The target was a bacterial SPOR domain-containing protein.

Target sequence: MPDTSKIINGKKFMWDFVIYESKKEAQDLMQKFKDDGFEVELIEEENKYLLYTRRVVTEIVVEGEAPV

Starting nanobody, numbered sequentially along the chain: EVQLQASGGGLVQAGGSLRLSCAASGSTSDIRVRAWYRQSPGKERELVAKSALIVKKYADSVKGRFTISNDAAKNTVDLQMNSLKPEDTAVYYCNAIRVFPSDDDDEVQDVWGQGTQVTVSS

Predicted complex (target, then binder):
Amino acid sequence: MPDTSKIINGKKFMWDFVIYESKKEAQDLMQKFKDDGFEVELIEEENKYLLYTRRVVTEIVVEGEAPV
Amino acid sequence: EVQLQASGGGLVQAGGSLRLSCAASGSTSDIRVRAWYRQSPGKERELVAKSALIVKKYADSVKGRFTISNDAAKNTVDLQMNSLKPEDTAVYYCNAIRVFPSDDDDEVQDVWGQGTQVTVSS
């Protein structure tokens, strides 16, 4: 079974729990993830394709706290 | 702890529709995947539909006829089955995968509901 998470560029990415047999299918889903506010990495393992995703947190002004 | 309860099965004529529902009880914040599988007598259990984050994946045999959806208000994952065929006759099982992140290893738990029979007559 693929790893459920990976550290990529110092950040934790989670597997989307789908194994893609086609690179094109994986790349299409990659774009959907990016459009929906995720960072996503395509990993090829054993002639299969995996997507590891991380939700990008948009800067939000939270009452009582400000980014420093 | 999560328990799954499937419902909505029954007898329907070919061309008809059914909606299956899988209610999850307990804490559901750790559920990363919800899926429907089916098994006909003498055959292996097969994936019907899977919902994982924004991804929805369907078996080729049901594409365009079945739709998986989440209902957050009822805490259910539903399978809308349209244009049913006799070959869709099976016991349908719902499945959830829970993931508990940790520093060392993530813990993964498979959860299965009881099956619900769908019978499609000609």

All structures and outcomes here were computed rather than measured, with each effect judged from how a predicted interface was rated.

K57R was predicted to be harmless, ranking about level with the starting design. In the binder's CDR2, Lys57 lay against target Val18 and formed a salt bridge with Glu25. Arginine, also long and positively charged, did the same, and the parent sequence stayed as it was.

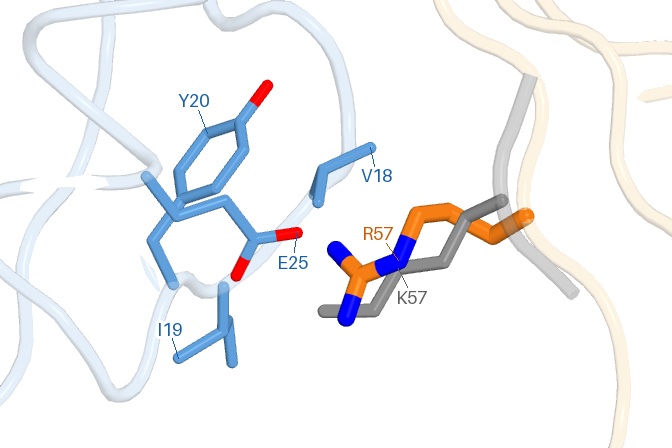
K57R near target Val18, Ile19, Tyr20 and Glu25, with the old side chain gray, the new one orange and target residues blue. Dashes in these pictures mark polar contacts in a single prediction; the text counts only contacts that most of the models share.

R32Q/V55A/P101V/D106A ranked worse and could not be placed reliably on the target. Binder Arg32 in CDR1 and Pro101 in CDR3 had made little contact, but Val55 in CDR2 had packed against target Leu29 and Phe33. Asp106 in CDR3 had hydrogen-bonded to target Thr4 and Ser5 and paired with Lys12. The alanines removed hydrophobic bulk and a charge, and either loss may have mattered.

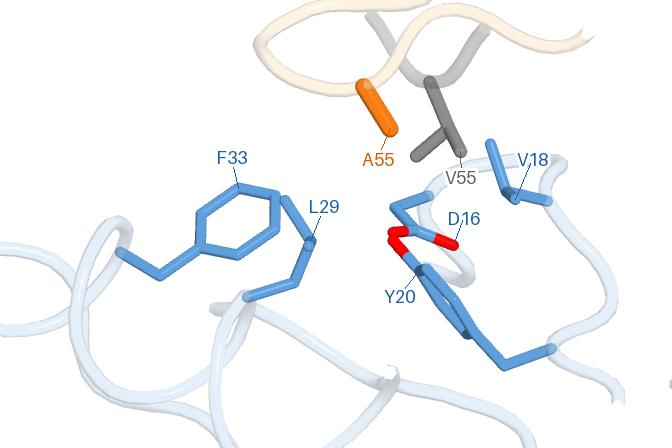
V55A beside target Val18, Tyr20, Leu29 and Phe33.

The calculation strongly disfavored V33I/K50T, which gave no dependable pose. Both binder positions had met target Phe17, with Val33 of CDR1 touching it and Lys50 of CDR2 hydrogen-bonding to its backbone. Threonine is probably too short for that bond, and isoleucine may have crowded the ring.

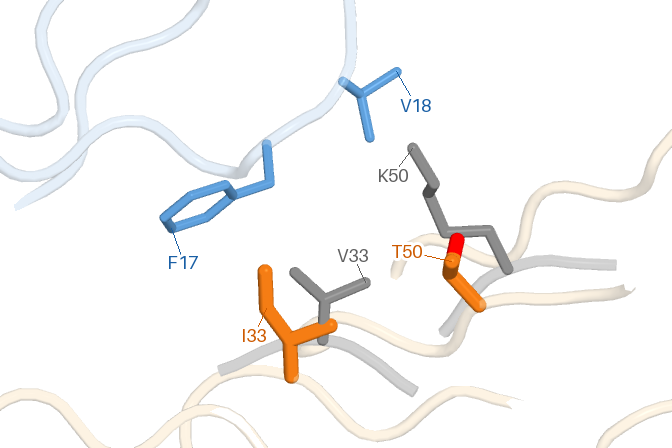
V33I/K50T beside target Phe17 and Val18.

I54L/V55T/K57R/I97M was predicted to stabilize the complex and became the parent sequence. Leu54 in CDR2 kept isoleucine's contacts with Lys32 and Phe33 on the target helix but lost Asp36. Thr55 left target Leu29 and Phe33 to rest on Val18 and hydrogen-bond to Tyr20, using a hydroxyl that valine lacks. Arg57 still paired with target Glu25, and Met97 in CDR3 still covered Phe17. Elsewhere, binder Leu53 reached target Phe38, while binder Val108 left Thr4. The new hydrogen bond was an attractive explanation, but no substitution could be credited individually.

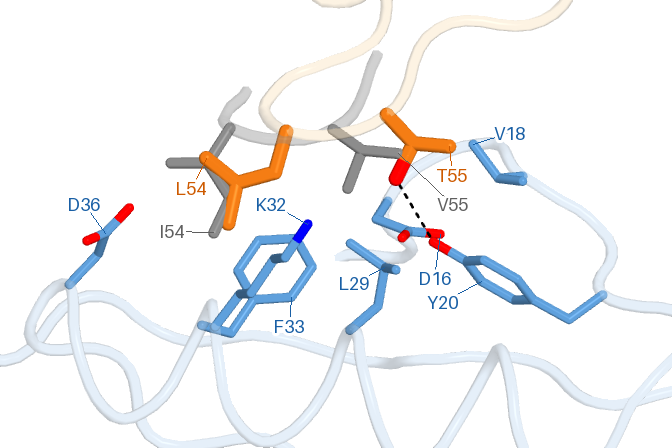
V55T and I54L among target Val18, Tyr20, Leu29, Lys32, Phe33 and Asp36.

R57K/D106Y was predicted to be harmful. Lys57 preserved arginine's contacts, whereas Tyr106 lay against target Thr4, Ser5 and Met14 without aspartate's hydrogen bonds or its salt bridge to Lys12. Binder Asp105 picked up target Ser5 and binder Val99 reached Met14, but binder Arg32 lost a contact it had been making with Phe17. Trading charge for an aromatic ring probably suited this polar patch poorly, though the lysine may also have contributed.

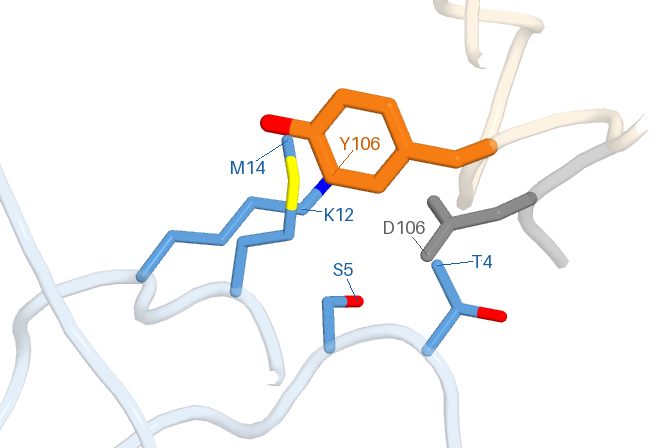
D106Y with target Thr4, Ser5, Lys12 and Met14.

L53Y/D106P also ranked below the parent sequence. Tyr53 in CDR2 retained leucine's packing against target Phe33 and Phe38 and added a hydrogen bond to Asp36. Pro106 touched target Thr4, Ser5 and Met14 but could not supply aspartate's polar interactions. Binder Leu54 gained target Leu29, and binder Asp104 made a backbone hydrogen bond with Lys12, yet these additions apparently did not offset the cost of one or both substitutions.

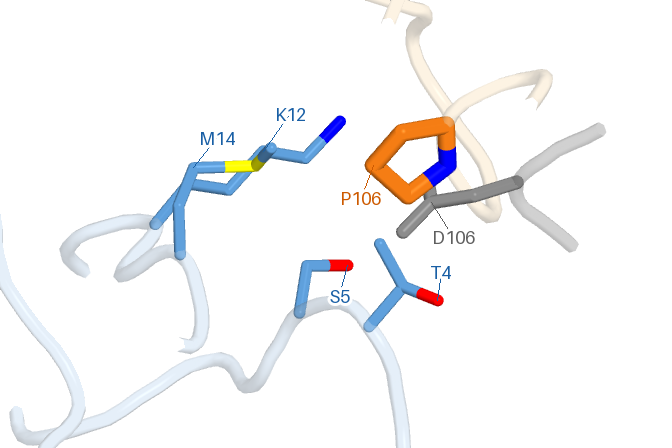
D106P with target Thr4, Ser5, Lys12 and Met14.

L53A/L54Q/T55L/S102P was predicted to destabilize the complex severely, and its placement was uncertain. It shortened binder Leu53, put a polar amide where Leu54 had met target Lys32 and Phe33, and removed the Thr55 hydroxyl that bonded to target Tyr20. Proline could also have disturbed the backbone hydrogen bond between Ser102 in CDR3 and target Lys12. The penalty could not be divided among them.

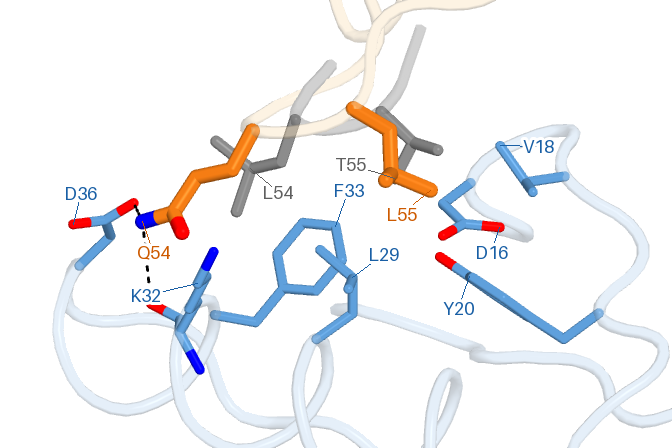
L54Q and T55L near target Val18, Tyr20, Leu29, Lys32, Phe33 and Asp36.

L53G was favored by the calculation and was carried forward. Leucine had packed against target Phe33 and Phe38, whereas glycine only grazed Asp16 and Phe33. The neighboring binder residue, Ala52, now reached target Phe17. Glycine permits backbone conformations that other residues adopt with difficulty, so it may have let CDR2 settle more comfortably, outweighing the lost hydrophobic contact.

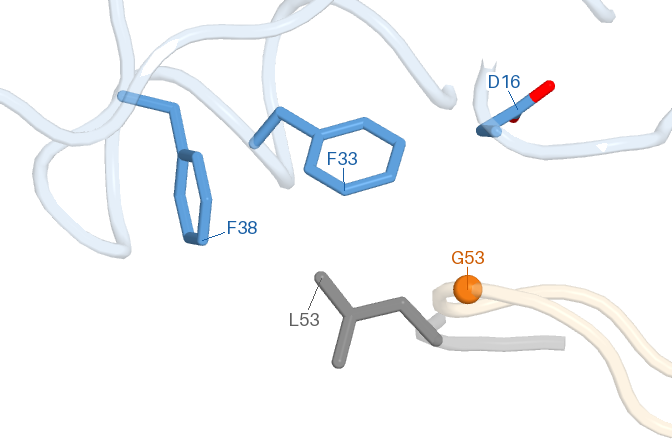
L53G near target Asp16, Phe33 and Phe38.

R32I/V99L ranked far worse, leaving no trustworthy pose. Binder Arg32 in CDR1 and Val99 in CDR3 had both rested on target Phe17. The replacements were hydrophobic, so a liking for the ring was evidently not enough. Leucine's extra bulk, or the exchange of a flexible arginine for a branched isoleucine, may have spoiled the fit.

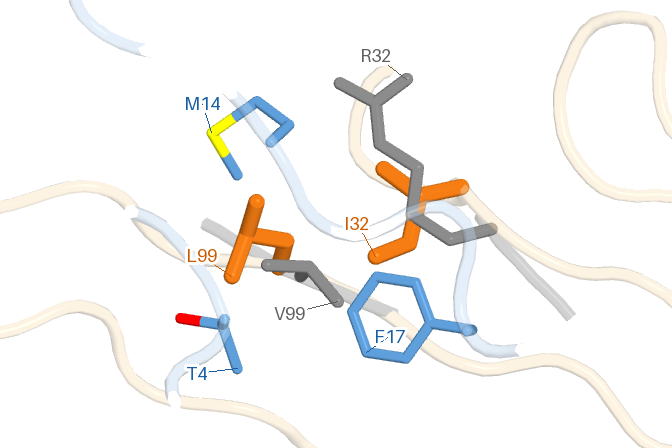
V99L and R32I near target Thr4, Met14 and Phe17.

T55M/D106Q was strongly disfavored, and the model could not settle on a binding arrangement. Methionine lacked the hydroxyl that binder Thr55 offered target Tyr20. Glutamine could in principle hydrogen-bond to target Thr4 and Ser5, but it is longer than aspartate and has no charge for Lys12. Polar anchors in both CDR2 and CDR3 were thus probably compromised.

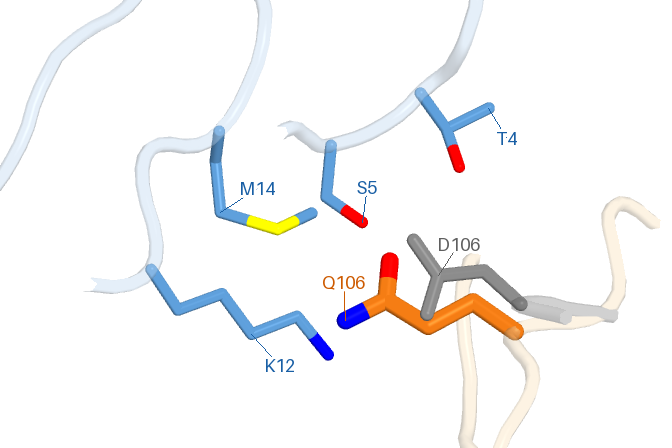
D106Q laid onto the parent sequence's pose, with target Thr4, Ser5, Lys12 and Met14.

D106G on its own was predicted to be harmful. Glycine made a backbone hydrogen bond with target Thr4, and binder Asp105 took over Ser5, but the salt bridge from position 106 to target Lys12 was gone. This isolated substitution suggested that the carboxylate mattered, consistent with the poorer ranking of the mutants carrying alanine, tyrosine, proline or glutamine there.

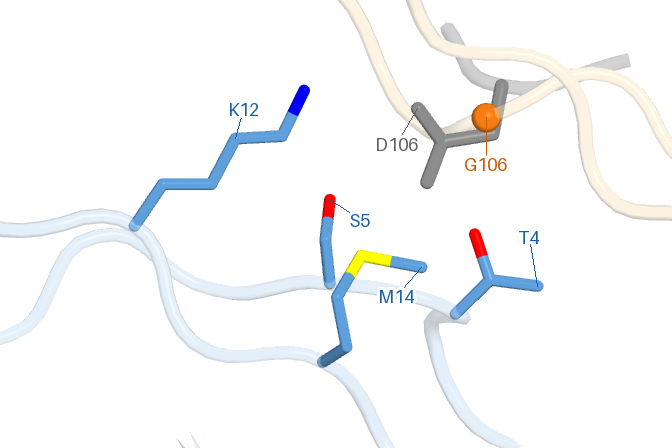
D106G with target Thr4, Ser5, Lys12 and Met14.

R32K/A52F/G53E/L54S fell far down the ranking and produced no reliable pose. Binder Arg32 and Ala52 had both touched target Phe17, and a phenylalanine at 52 may have been too large for that space. Glu53 would bring negative charge near target Asp16, while Ser54 would lose most of leucine's packing on Lys32 and Phe33. Any of these could have contributed.

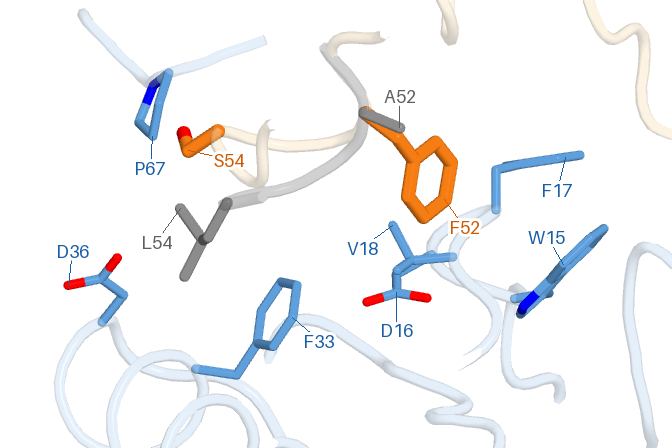
A52F and L54S laid onto the parent sequence's pose, near target Asp16, Phe17, Val18, Phe33 and Asp36.

G53N alone was predicted to be very harmful, with the binder's position left undefined. Glycine had scarcely touched target Asp16 and Phe33, so lost contacts did not explain the result. Size was not a sufficient explanation either, since the larger leucine had supported a pose. The loop may have needed glycine's freedom, or disliked a short polar group beside the aromatic ring.

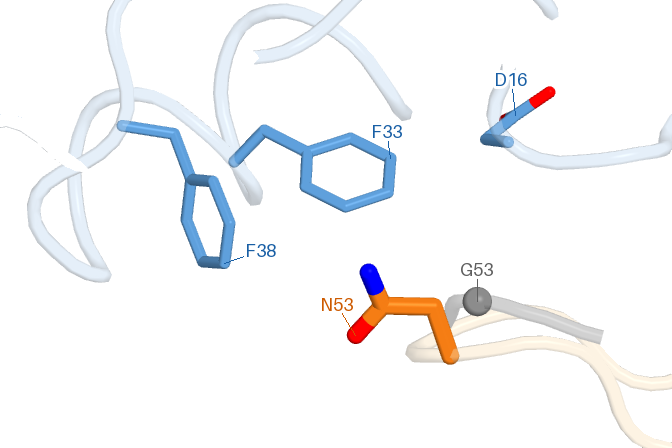
G53N near target Asp16, Phe33 and Phe38.

The calculation heavily penalized L54R and found no convincing pose for it. Binder Leu54 had lain against target Lys32 and Phe33. Although target Asp36 was nearby as a possible partner, arginine would put a positive charge beside Lys32 and remove a compact hydrophobic contact. Both isoleucine and leucine had packed here, which pointed to an aliphatic preference.

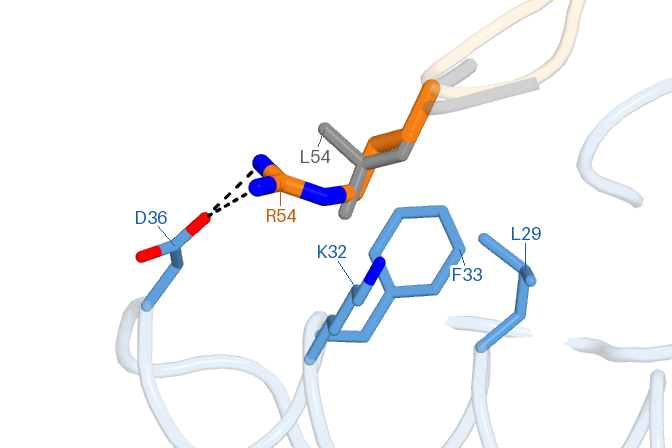
L54R against target Leu29, Lys32, Phe33 and Asp36.

T55F/P101D ranked much worse and could not be positioned with confidence. Binder Pro101 had only brushed target Lys12, whereas Thr55 had fitted against Val18 and bonded to Tyr20. A bulky ring without a hydroxyl was the likelier problem, in line with the leucine and methionine mutants, but position 55 was never changed alone.

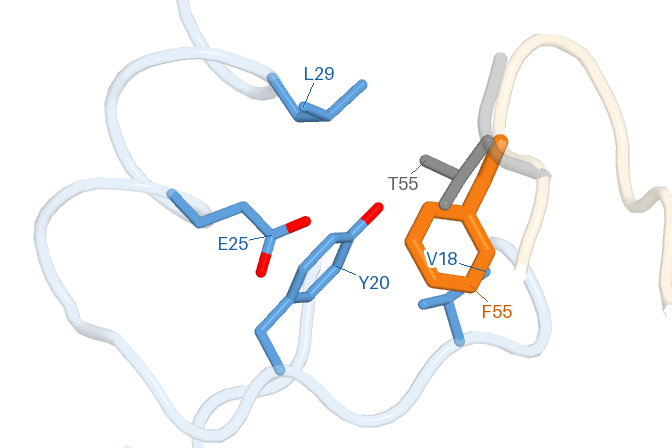
T55F laid onto the parent sequence's pose, with target Val18, Tyr20, Glu25 and Leu29.

The reversion R57K was disfavored. Lysine kept the salt bridge to target Glu25 and even touched Val18, which arginine no longer did, so the contacts did not account for the decline. The two residues had ranked alike in the starting design, suggesting that the preference for arginine depended on the substitutions made since.

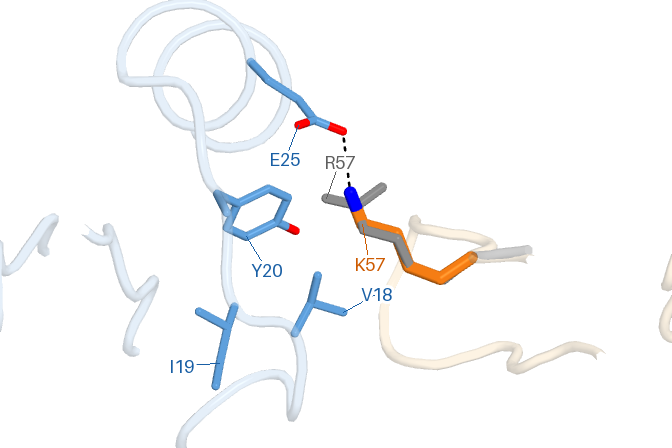
R57K near target Val18, Ile19, Tyr20 and Glu25.

G53R/M97V was predicted to destabilize the complex. Binder Arg53 packed against target Asp16 and Phe33 and hydrogen-bonded to the target's Thr53, much more contact than glycine had made. Val97, however, hardly reached target Phe17, which the longer methionine had covered. Poorer packing on that ring, the loss of glycine, or both may have outweighed the gains.

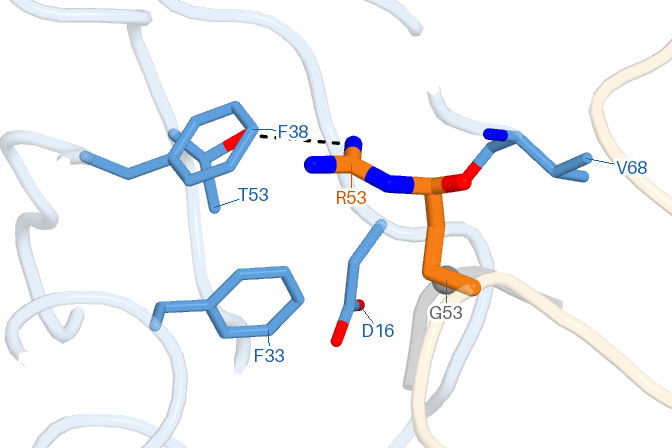
G53R with target Asp16, Phe33, Phe38, Thr53 and Val68.

K50R/P101E was predicted to be helpful and replaced the parent sequence. Binder Arg50 kept lysine's hydrogen bond to the backbone of target Phe17, and binder Arg57 gained one to the backbone of Ile19. Glu101, like proline, only skimmed target Lys12 and formed no salt bridge. Arginine's broader hydrogen-bonding group or a loose attraction between glutamate and lysine might have helped, but the two substitutions were not separated.

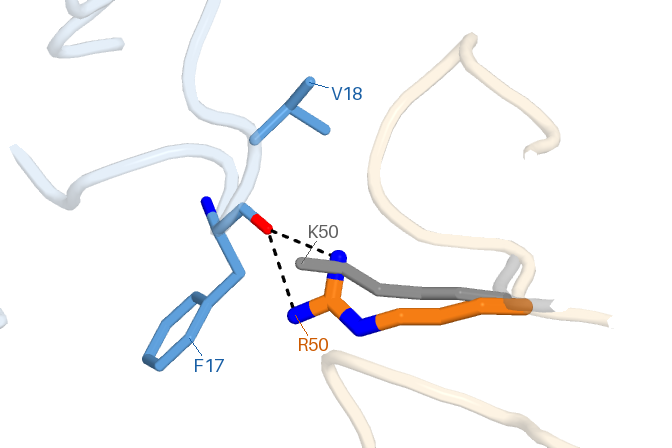
K50R beside target Phe17 and Val18.

That mutant was the best design overall, differing from the start by K50R/L53G/I54L/V55T/K57R/I97M/P101E. It ranked far better than the starting nanobody, although its predicted interface was only moderately confident.

Final sequence: EVQLQASGGGLVQAGGSLRLSCAASGSTSDIRVRAWYRQSPGKERELVARSAGLTKRYADSVKGRFTISNDAAKNTVDLQMNSLKPEDTAVYYCNAMRVFESDDDDEVQDVWGQGTQVTVSS

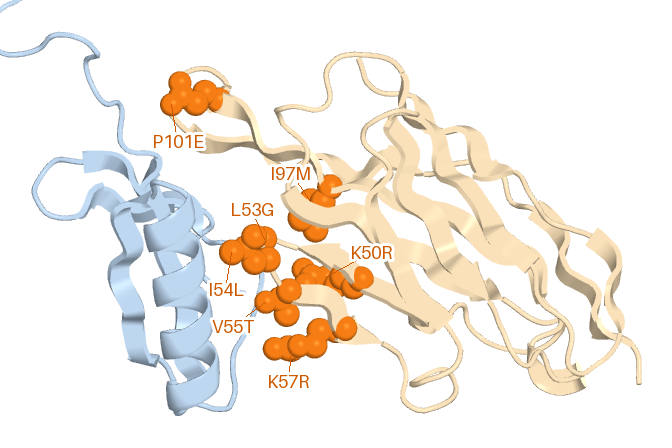
The whole final complex, with the target pale blue, the binder pale orange and the side chains that differ from the start shown as orange spheres.

The predictions favored a binder built around target Phe17, with Arg32, Val33, Ala52, Met97 and Val99 packed against it and a long basic residue at 50 reaching its backbone. In CDR2 they favored glycine at 53 and an aliphatic residue at 54 against target Leu29, Lys32 and Phe33. The preferred loop also had a small hydroxyl-bearing threonine at 55 for target Val18 and Tyr20, and arginine at 57 for Glu25 and the Ile19 backbone. In CDR3 they favored aspartate at 106 for target Ser5 and Lys12.

The clearest things to avoid, each tested alone, were asparagine at 53, arginine at 54, a return to lysine at 57 and removal of the Asp106 side chain. Combined mutants argued more tentatively against bulky residues at 52 and 55, shortening 50 or 97, and branching or enlarging the other residues around target Phe17. Extra contacts did not reliably improve the ranking, and the predictions favored a close fit that preserved the polar anchors.